Designing a nanobody against NovJ

A positively charged lysine projects from a helix of the target, the short-chain reductase NovJ, near two loop arginines. Every structure and outcome here is a computational prediction, and none comes from an experiment.

Target sequence: MNSKIAIVTGANRGLGKALAEKLAHDGIFVILVSRDVKKAEPTLQAIEKLGGKGMIKQCDISKTSDIEMFAQDISKDFSCIDILINCAAINIDGQEVTIETMPLELMEQTLATNFYGTLWMCKHIVPLMRPSKDGRIINFSSGLGQLGVPRMGPMPAYSMSKTIVNAITKNLAEELKDTNIIVTSVDPGWVLTDMGGPNAMLTIPEGIDTPYWLATAPANEISSGYFYKERKVLDW

Starting nanobody: QVQLQESGGGLVQAGGSLRLSCAVSGITVRIIDTYWYRQAPGKQRELVAIIWIGGETFYADSAKGRFTISRDNTKNTVYLQMDNLKPEDTAVYYCNAEYNGIDYWGQGTQVTVSS

Co-folded model of the target and the binder:
């Protein structure tokens, strides 16, 4: 197969949908991961209408067993995965939550998707990526997860979950240093989505610029094990 | 708290029209993806229409050319205009929004199309 194969989580809406559509427009076969297949069908139809190719796979990345079954299922049809984009996330803190006031269930739900979902997707998909001549893992993170800058704002569960995602990137990049796989975290910026809110400054097309660049740019332009925003390395 | 409330259902003769409303509270409709689903008795729930944050729309084949989804940011309401209704459109219609990774559902509004 001459075309690259990409897995995009959260592909039914927002940044994941837009990124999946752009990858497919540029000739990449896209596996659209969504917990609700019906919601991803429009993404697939949009891809196919423009001559692209893809498929939908149902997977709730907050459930470890779903990820295991997904990986087993795609291994039957694909011997090589080139791009893994971990875009699915939740942000349920609200404006008033603090560490002191946080319901236990809020933190558990946040970690199940943002941390464990990312971690287990990496664990189970990396074996399928090792044959790639130009592998890319892009983990969606956030500037709210930075530790090297002053703390700015609320959402402690979301923020901590994105810090942990950056730790996944660092560990996995080191583990894969002798392979053709580049592992990066990305802050897409403050994008007009449900997570960014009504005052966000960036459009969805602007928000996918850096993730798309990380997925497709020549390997010598990107450093594995780094956190990116606006195509530049960001402090941890 | 995000809440969705459907209204505008009722009994209508075949060929007629209805406009369903999904009033949203707790969040602006500008920053959510909003879906209309329907479920006939004994059948699986099916997607009818979508309006995404950017204003792009999608229609299931059963709805294309007859239904129109739209958004009124001033009233914080999403509409489903249903024209040329058929008996097979009889169902409970549900509004759904996805916000911050969580699904929110309205309680549904009944649409009954008589022949």
């Amino acid at each position: 197969m001459n075309s690259k194969i990409a897995i995009v989580t959260g592909a039914n809406r927002g940044l994941g949908k837009a990124l999946a559509e752009k990858l497919a427009h540029d000739g990449i076969f896209v596996i659209l991961v969504s917990r609700d297949v019906k919601k991803a069908e429009p993404t697939l139809q949009a891809i196919e209408k423009l001559g692209g190719k893809g498929m939908i796979k149902q997977c709730d990345i907050s459930k470890t067993s779903d990820i295991e079954m997904f990986a087993q299922d795609i291994s039957k049809d694909f011997s090589c995965i080139d791009i893994l984009i971990n875009c699915a996330a939740i942000n349920i803190d609200g404006q008033e939550v603090t560490i002191e006031t946080m319901p236990l269930e809020l933190m558990e739900q946040t970690l199940a998707t943002n941390f464990y979902g990312t971690l287990w997707m990496c664990k189970h998909i990396v074996p399928l990526m090792r044959p790639s001549k130009d592998g890319r893992i892009i983990n969606f993170s956030s500037g709210l997860g930075q530790l090297g800058v002053p703390r700015m704002g609320p959402m402690p569960a979301y923020s901590m979950s994105k810090t942990i995602v950056n730790a996944i990137t660092k560990n996995l990049a080191e583990e894969l240093k002798d392979t053709n796989i580049i592992v990066t975290s990305v802050d897409p910026g403050w994008v007009l989505t449900d997570m960014g809110g009504p005052n966000a400054m960036l459009t969805i097309p602007e928000g996918i610029d850096t993730p798309y660049w990380l997925a497709t740019a020549p390997a010598n332009e990107i450093s594995s094990g780094y956190f990116y925003k606006e195509r530049k390395v960001l402090d941890w | 708290q995000v809440q969705l409330q459907e209204s505008g259902g009722g009994l209508v003769q075949a060929g007629g029209s209805l406009r369903l409303s999904c009033a949203v509270s707790g969040i602006t409709v500008r920053i959510i993806d909003t879906y209309w689903y329907r479920q006939a008795p004994g059948k699986q729930r099916e997607l009818v229409a979508i309006i995404w944050i950017g204003g792009e729309t999608f229609y299931a084949d059963s709805a294309k050319g007859r239904f129109t989804i739209s958004r009124d940011n001033t009233k914080n309401t999403v509409y489903l205009q249903m024209d040329n209704l058929k008996p097979e459109d009889t169902a409970v219609y549900y509004c759904n929004a996805e916000y911050n990774g969580i699904d929110y559902w309205g309680q549904g509004t009944q649409v009954t199309v008589s022949s």

Numbering runs sequentially along each chain rather than by an antibody scheme. The lysine is target K39, and the arginines are R13 and R35. Each round mutates the working design, the best nanobody so far.

1. Suppose someone swaps in I31S in CDR1. Would that be an upgrade? Result: yes, predicted binding improves. Isoleucine lies against target G197 and P198, with a backbone hydrogen bond to D194, while serine only grazes D194 and P198. These lost contacts do not explain the gain. I31S enters the working design.

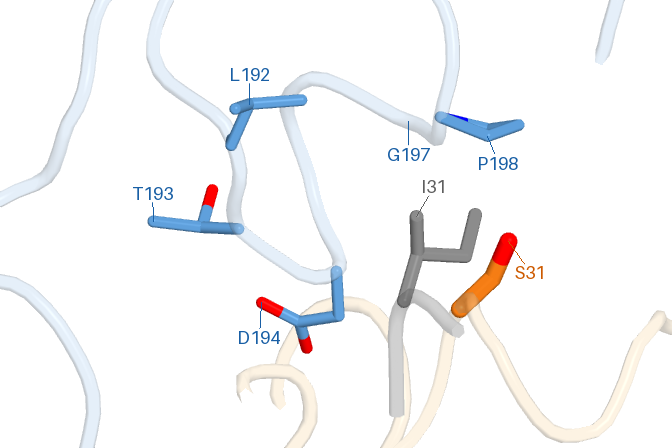
I31S near target D194, G197 and P198, with the old side chain gray, the new one orange and target residues blue. Here and below, any dashes link polar atoms that lie close in one sampled model; a bond that most other predictions lack is treated as absent in the text.

2. Does F58V in CDR2 damage binding? Result: it does; predicted binding suffers badly. Phenylalanine rests on target P42 and Q45, whereas valine scarcely reaches P42. Framework Y37 also loses its hydrogen bond to target D36. This helix surface probably needs a larger side chain, and F58 stays.

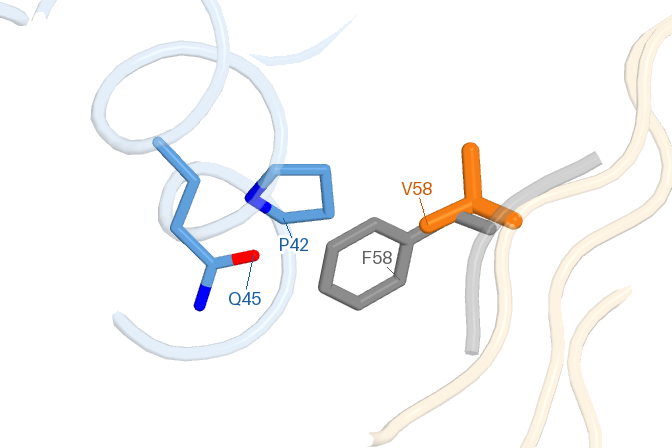
F58V beside target P42 and Q45.

3. With E98K in CDR3, does the nanobody hold on as well as before? Result: no, it is predicted to hold far less well. Glutamate forms salt bridges with target R13, R35 and K39 and hydrogen-bonds to N12. The lysine variant has no reliable pose, plausibly because those positive residues repel it. E98 stays.

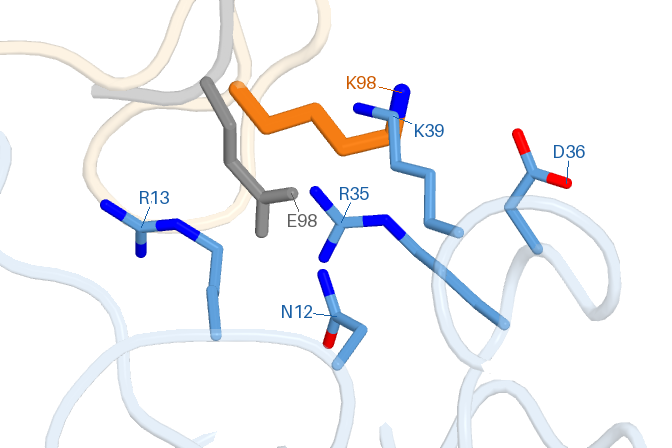
E98K laid onto the earlier pose, with target N12, R13, R35 and K39.

4. Do F58W in CDR2 and G101E and D103E in CDR3 sacrifice binding strength? Result: yes, predicted strength falls. W58 adds a hydrogen bond to target Q45, and E101 a salt bridge to R35. However, E103 loses aspartate's bridge to R35 and nears the target's negative D36, while binder N100 loses its backbone pairing with target N91. The longer acids may unsettle CDR3. The set is dropped.

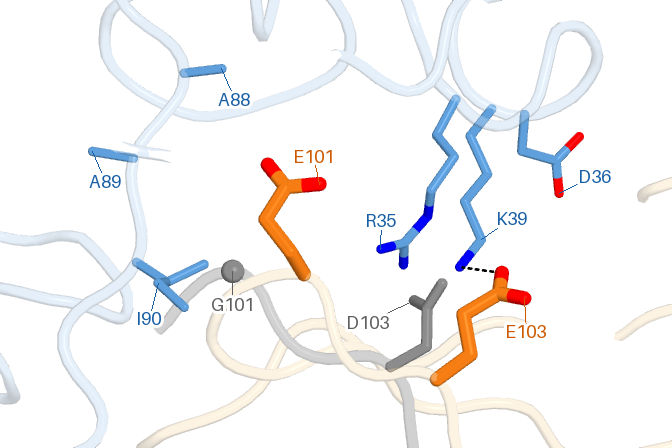
G101E and D103E near target R35, D36, K39 and I90.

5. What is the binding outcome of S31Y and Y35E in CDR1? Result: impaired binding is predicted. Y31 gains contact with target L192 and P198, and E35 replaces ring packing on target K39 with a salt bridge. Binder Y37 loses its bond to target D36. The new contacts apparently fail to repay the losses, and neither mutation is kept.

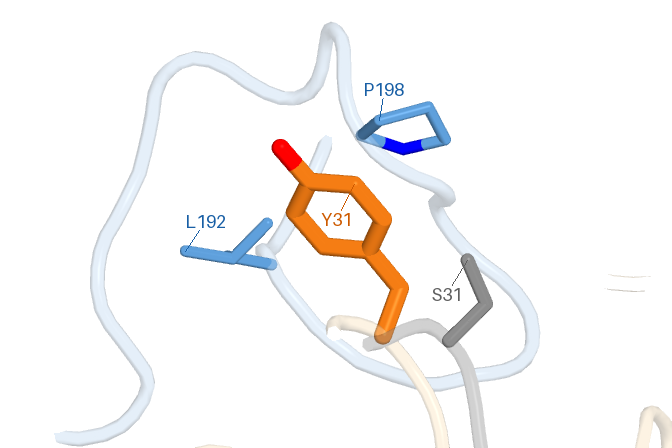
S31Y beside target L192 and P198.

6. Suppose F58W is paired with N100G in CDR3. Is that an upgrade? Result: yes, a predicted upgrade. Tryptophan keeps the packing on target P42 and Q45 and hydrogen-bonds to Q45. Glycine gives up asparagine's side-chain contacts with target N91 but keeps the backbone bonds to N91 and D194, which may matter more. Both mutations carry forward, with the credit undivided.

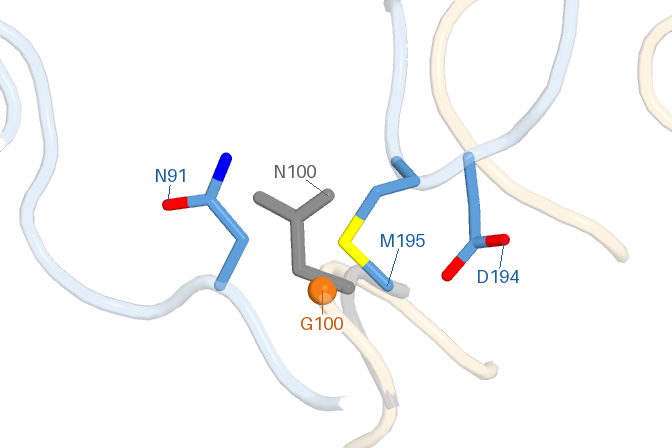
N100G with target N91, D194 and M195.

7. Do W52Y, I53V and G54T in CDR2 damage binding? Result: they don't; modelled binding improves. Y52 still meets target K17 but eases off P42. V53 stays on target L192 and T193, trading G197 for D194. T54 brushes target L192 and I204, where glycine had no lasting contact. The loop may fit better this way, and all three join the working design.

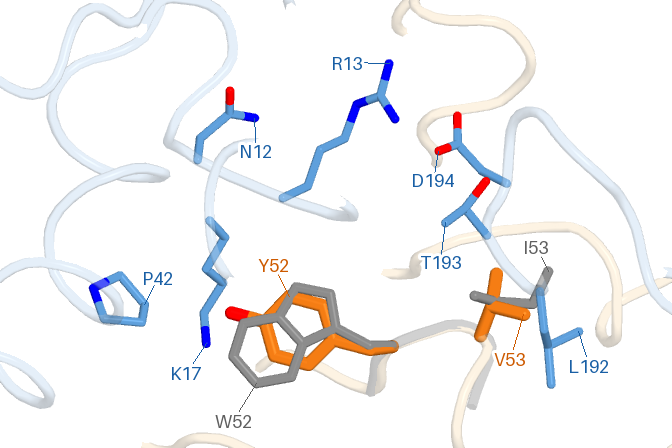
I53V and W52Y among target K17, P42, L192, T193 and D194.

8. Does the R30S variant in CDR1 hold on as well as before? Result: yes, about as well in the prediction. Arginine leans on target P198 and serine hardly meets it, so that contact seems dispensable. The working design is unchanged.

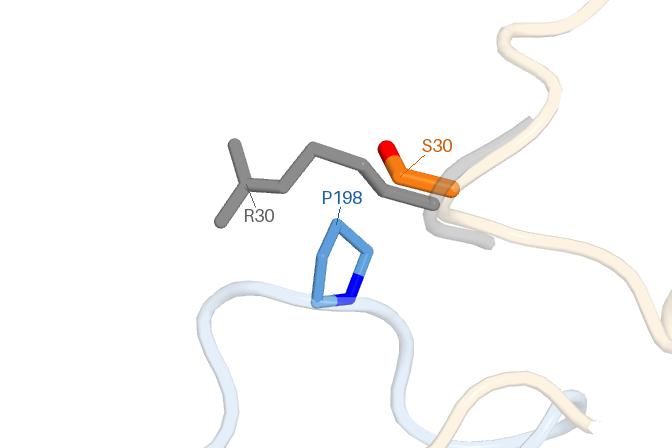
R30S beside target P198.

9. Do D33K and Y35W in CDR1, with E98Q and G100L in CDR3, sacrifice strength? Result: yes, a large loss is predicted. No trustworthy pose emerges. Neutral Q98 cannot replace glutamate's salt bridges to target R13, R35 and K39, a likely cause given round 3. The added positive charge at 33 or bulk at 35 and 100 could also contribute. None is kept.

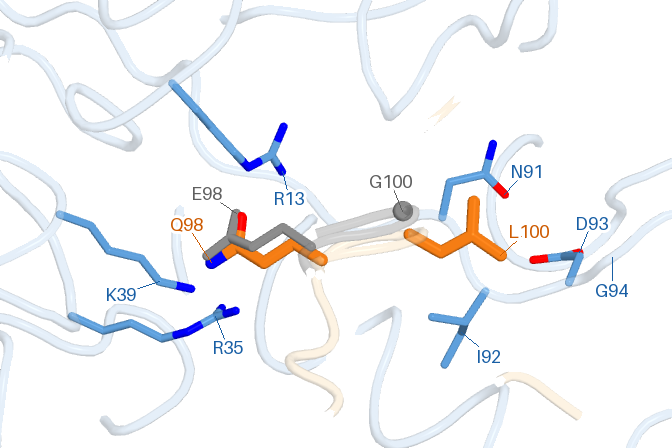
E98Q and G100L laid onto the earlier pose, with target R13, R35, K39 and N91.

10. How does binding fare with Y52F in CDR2 and N96Y and Y99Q in CDR3? Result: predicted binding is greatly impaired. F52 adds packing on target P42, Y96 keeps a hydrogen bond to K39, and Q99 bonds to the backbone of D194. Yet framework Y37 loses target D36 and K39, and framework L47 loses K38. The bulky Y96 may displace this face of the nanobody. The set is discarded.

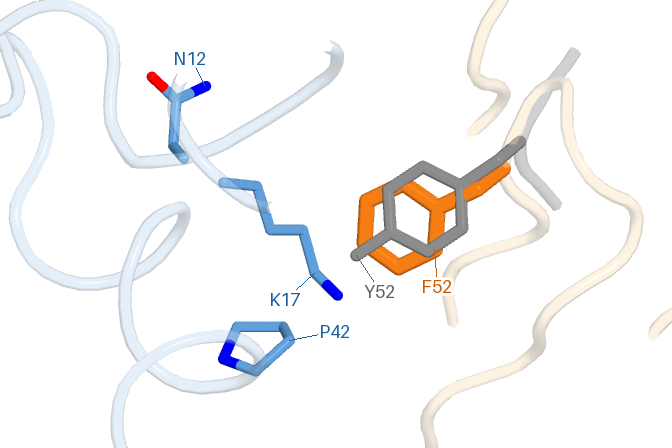
Y52F near target N12, K17 and P42.

11. Suppose R30S and I32S go into CDR1, and N96D and I102V into CDR3. Would that be an upgrade? Result: yes, computed binding improves. D96 turns a hydrogen bond to target K39 into a salt bridge. V102 retains the packing on target I90 and I92, while S30 and S32 only skim P198 and D194. The added negative charge is a plausible contributor, though untested alone. All four carry forward.

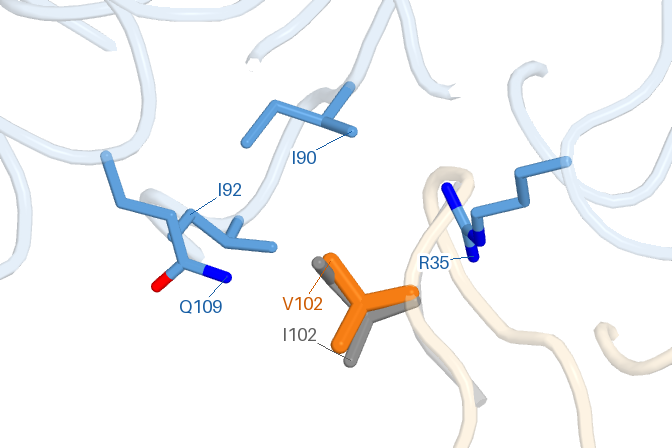
I102V beside target I90 and I92.

12. Does W58Y in CDR2, with G100D, G101F and V102E in CDR3, damage binding? Result: it does; predicted binding drops sharply. Y58 loses target Q45. D100 and F101 forfeit the glycines' backbone bonds to target N91, D194 and R35, although F101 settles against R13 and I90. E102 leaves the target's hydrophobic I90 and I92. These losses probably add up, and the working design stands.

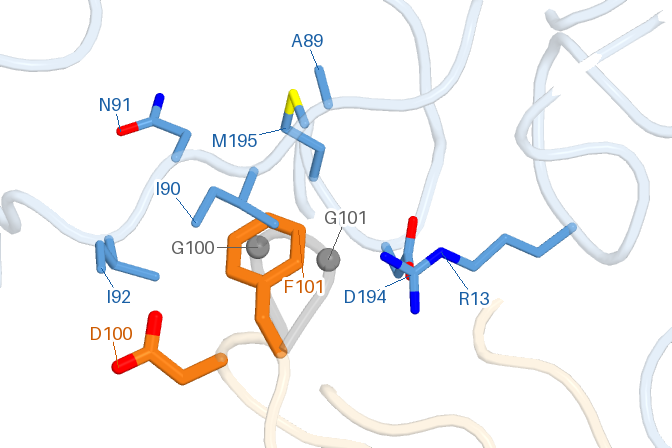
G101F and G100D among target R13, I90, N91, I92 and D194.

13. With I50F and Y52G in CDR2 and G100V and V102E in CDR3, does the nanobody hold on as well? Result: no, far less well in the model. F50 gains packing on target P42, but G52 loses tyrosine's light contacts. V100 keeps its backbone bonds and reaches target M195, while E102 loses I90. Binder E98 loses its bridge to target R35, and binder G101 its bond to D194, suggesting that CDR3 shifts. None is adopted.

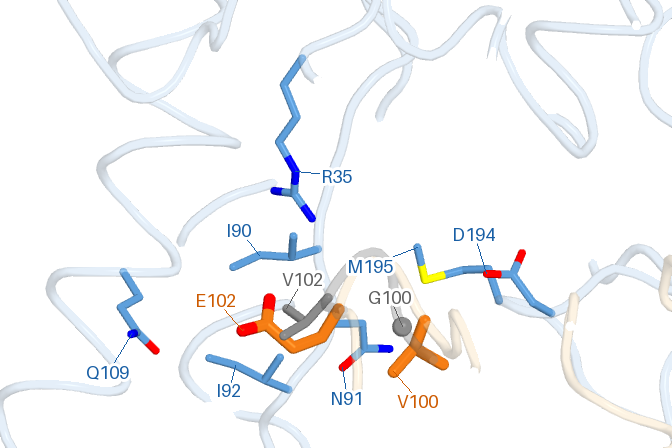
G100V and V102E near target I90, N91, I92, D194 and M195.

14. Do Y35M in CDR1, Y52R in CDR2 and G100M in CDR3 sacrifice strength? Result: yes, predicted strength falls steeply. M35 largely loses tyrosine's contact with target K39, and R52 puts positive charge beside target K17. Both may outweigh M100's new packing on target N91 and M195. The set is dropped.

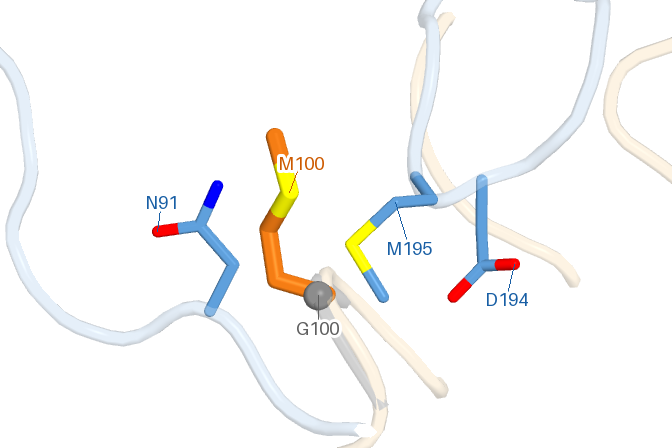
G100M with target N91, D194 and M195.

The best design comes from round 11 and is predicted to bind far better than the start, with a confidently modelled interface.

Final nanobody: QVQLQESGGGLVQAGGSLRLSCAVSGITVSSSDTYWYRQAPGKQRELVAIIYVTGETWYADSAKGRFTISRDNTKNTVYLQMDNLKPEDTAVYYCDAEYGGVDYWGQGTQVTVSS

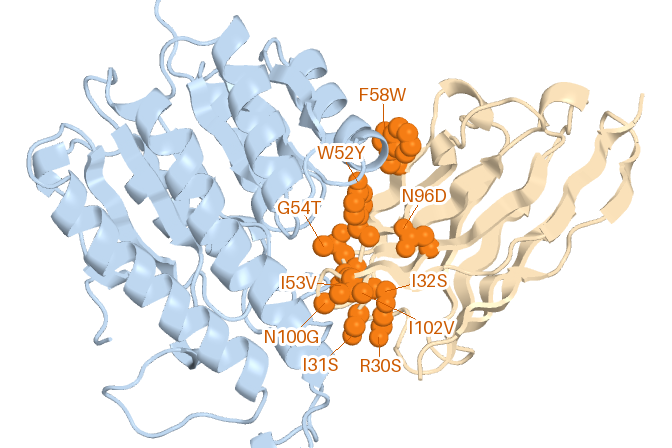
The final complex, with the target pale blue, the binder pale orange and side chains that differ from the start as orange spheres.

The predictions favor acidic binder residues facing the target's R13, R35 and K39: E98 most clearly, alongside D96 and D103. They favor glycines at binder 100 and 101, bonding through the backbone, and a small hydrophobic residue at 102 against target I90 and I92. Elsewhere on the binder, they favor a large aromatic at 58 over target P42 and Q45, compact V53 and T54 by target L192, serine at 31, and tyrosines at 35 and 37 against target K39 and D36.

They disfavor positive charge at binder 98 and shrinking 58 to valine. Less certainly, since these mutations come in groups, they disfavor positive charge at 52, glutamate at 102, and bulk at 96, 100 or 101.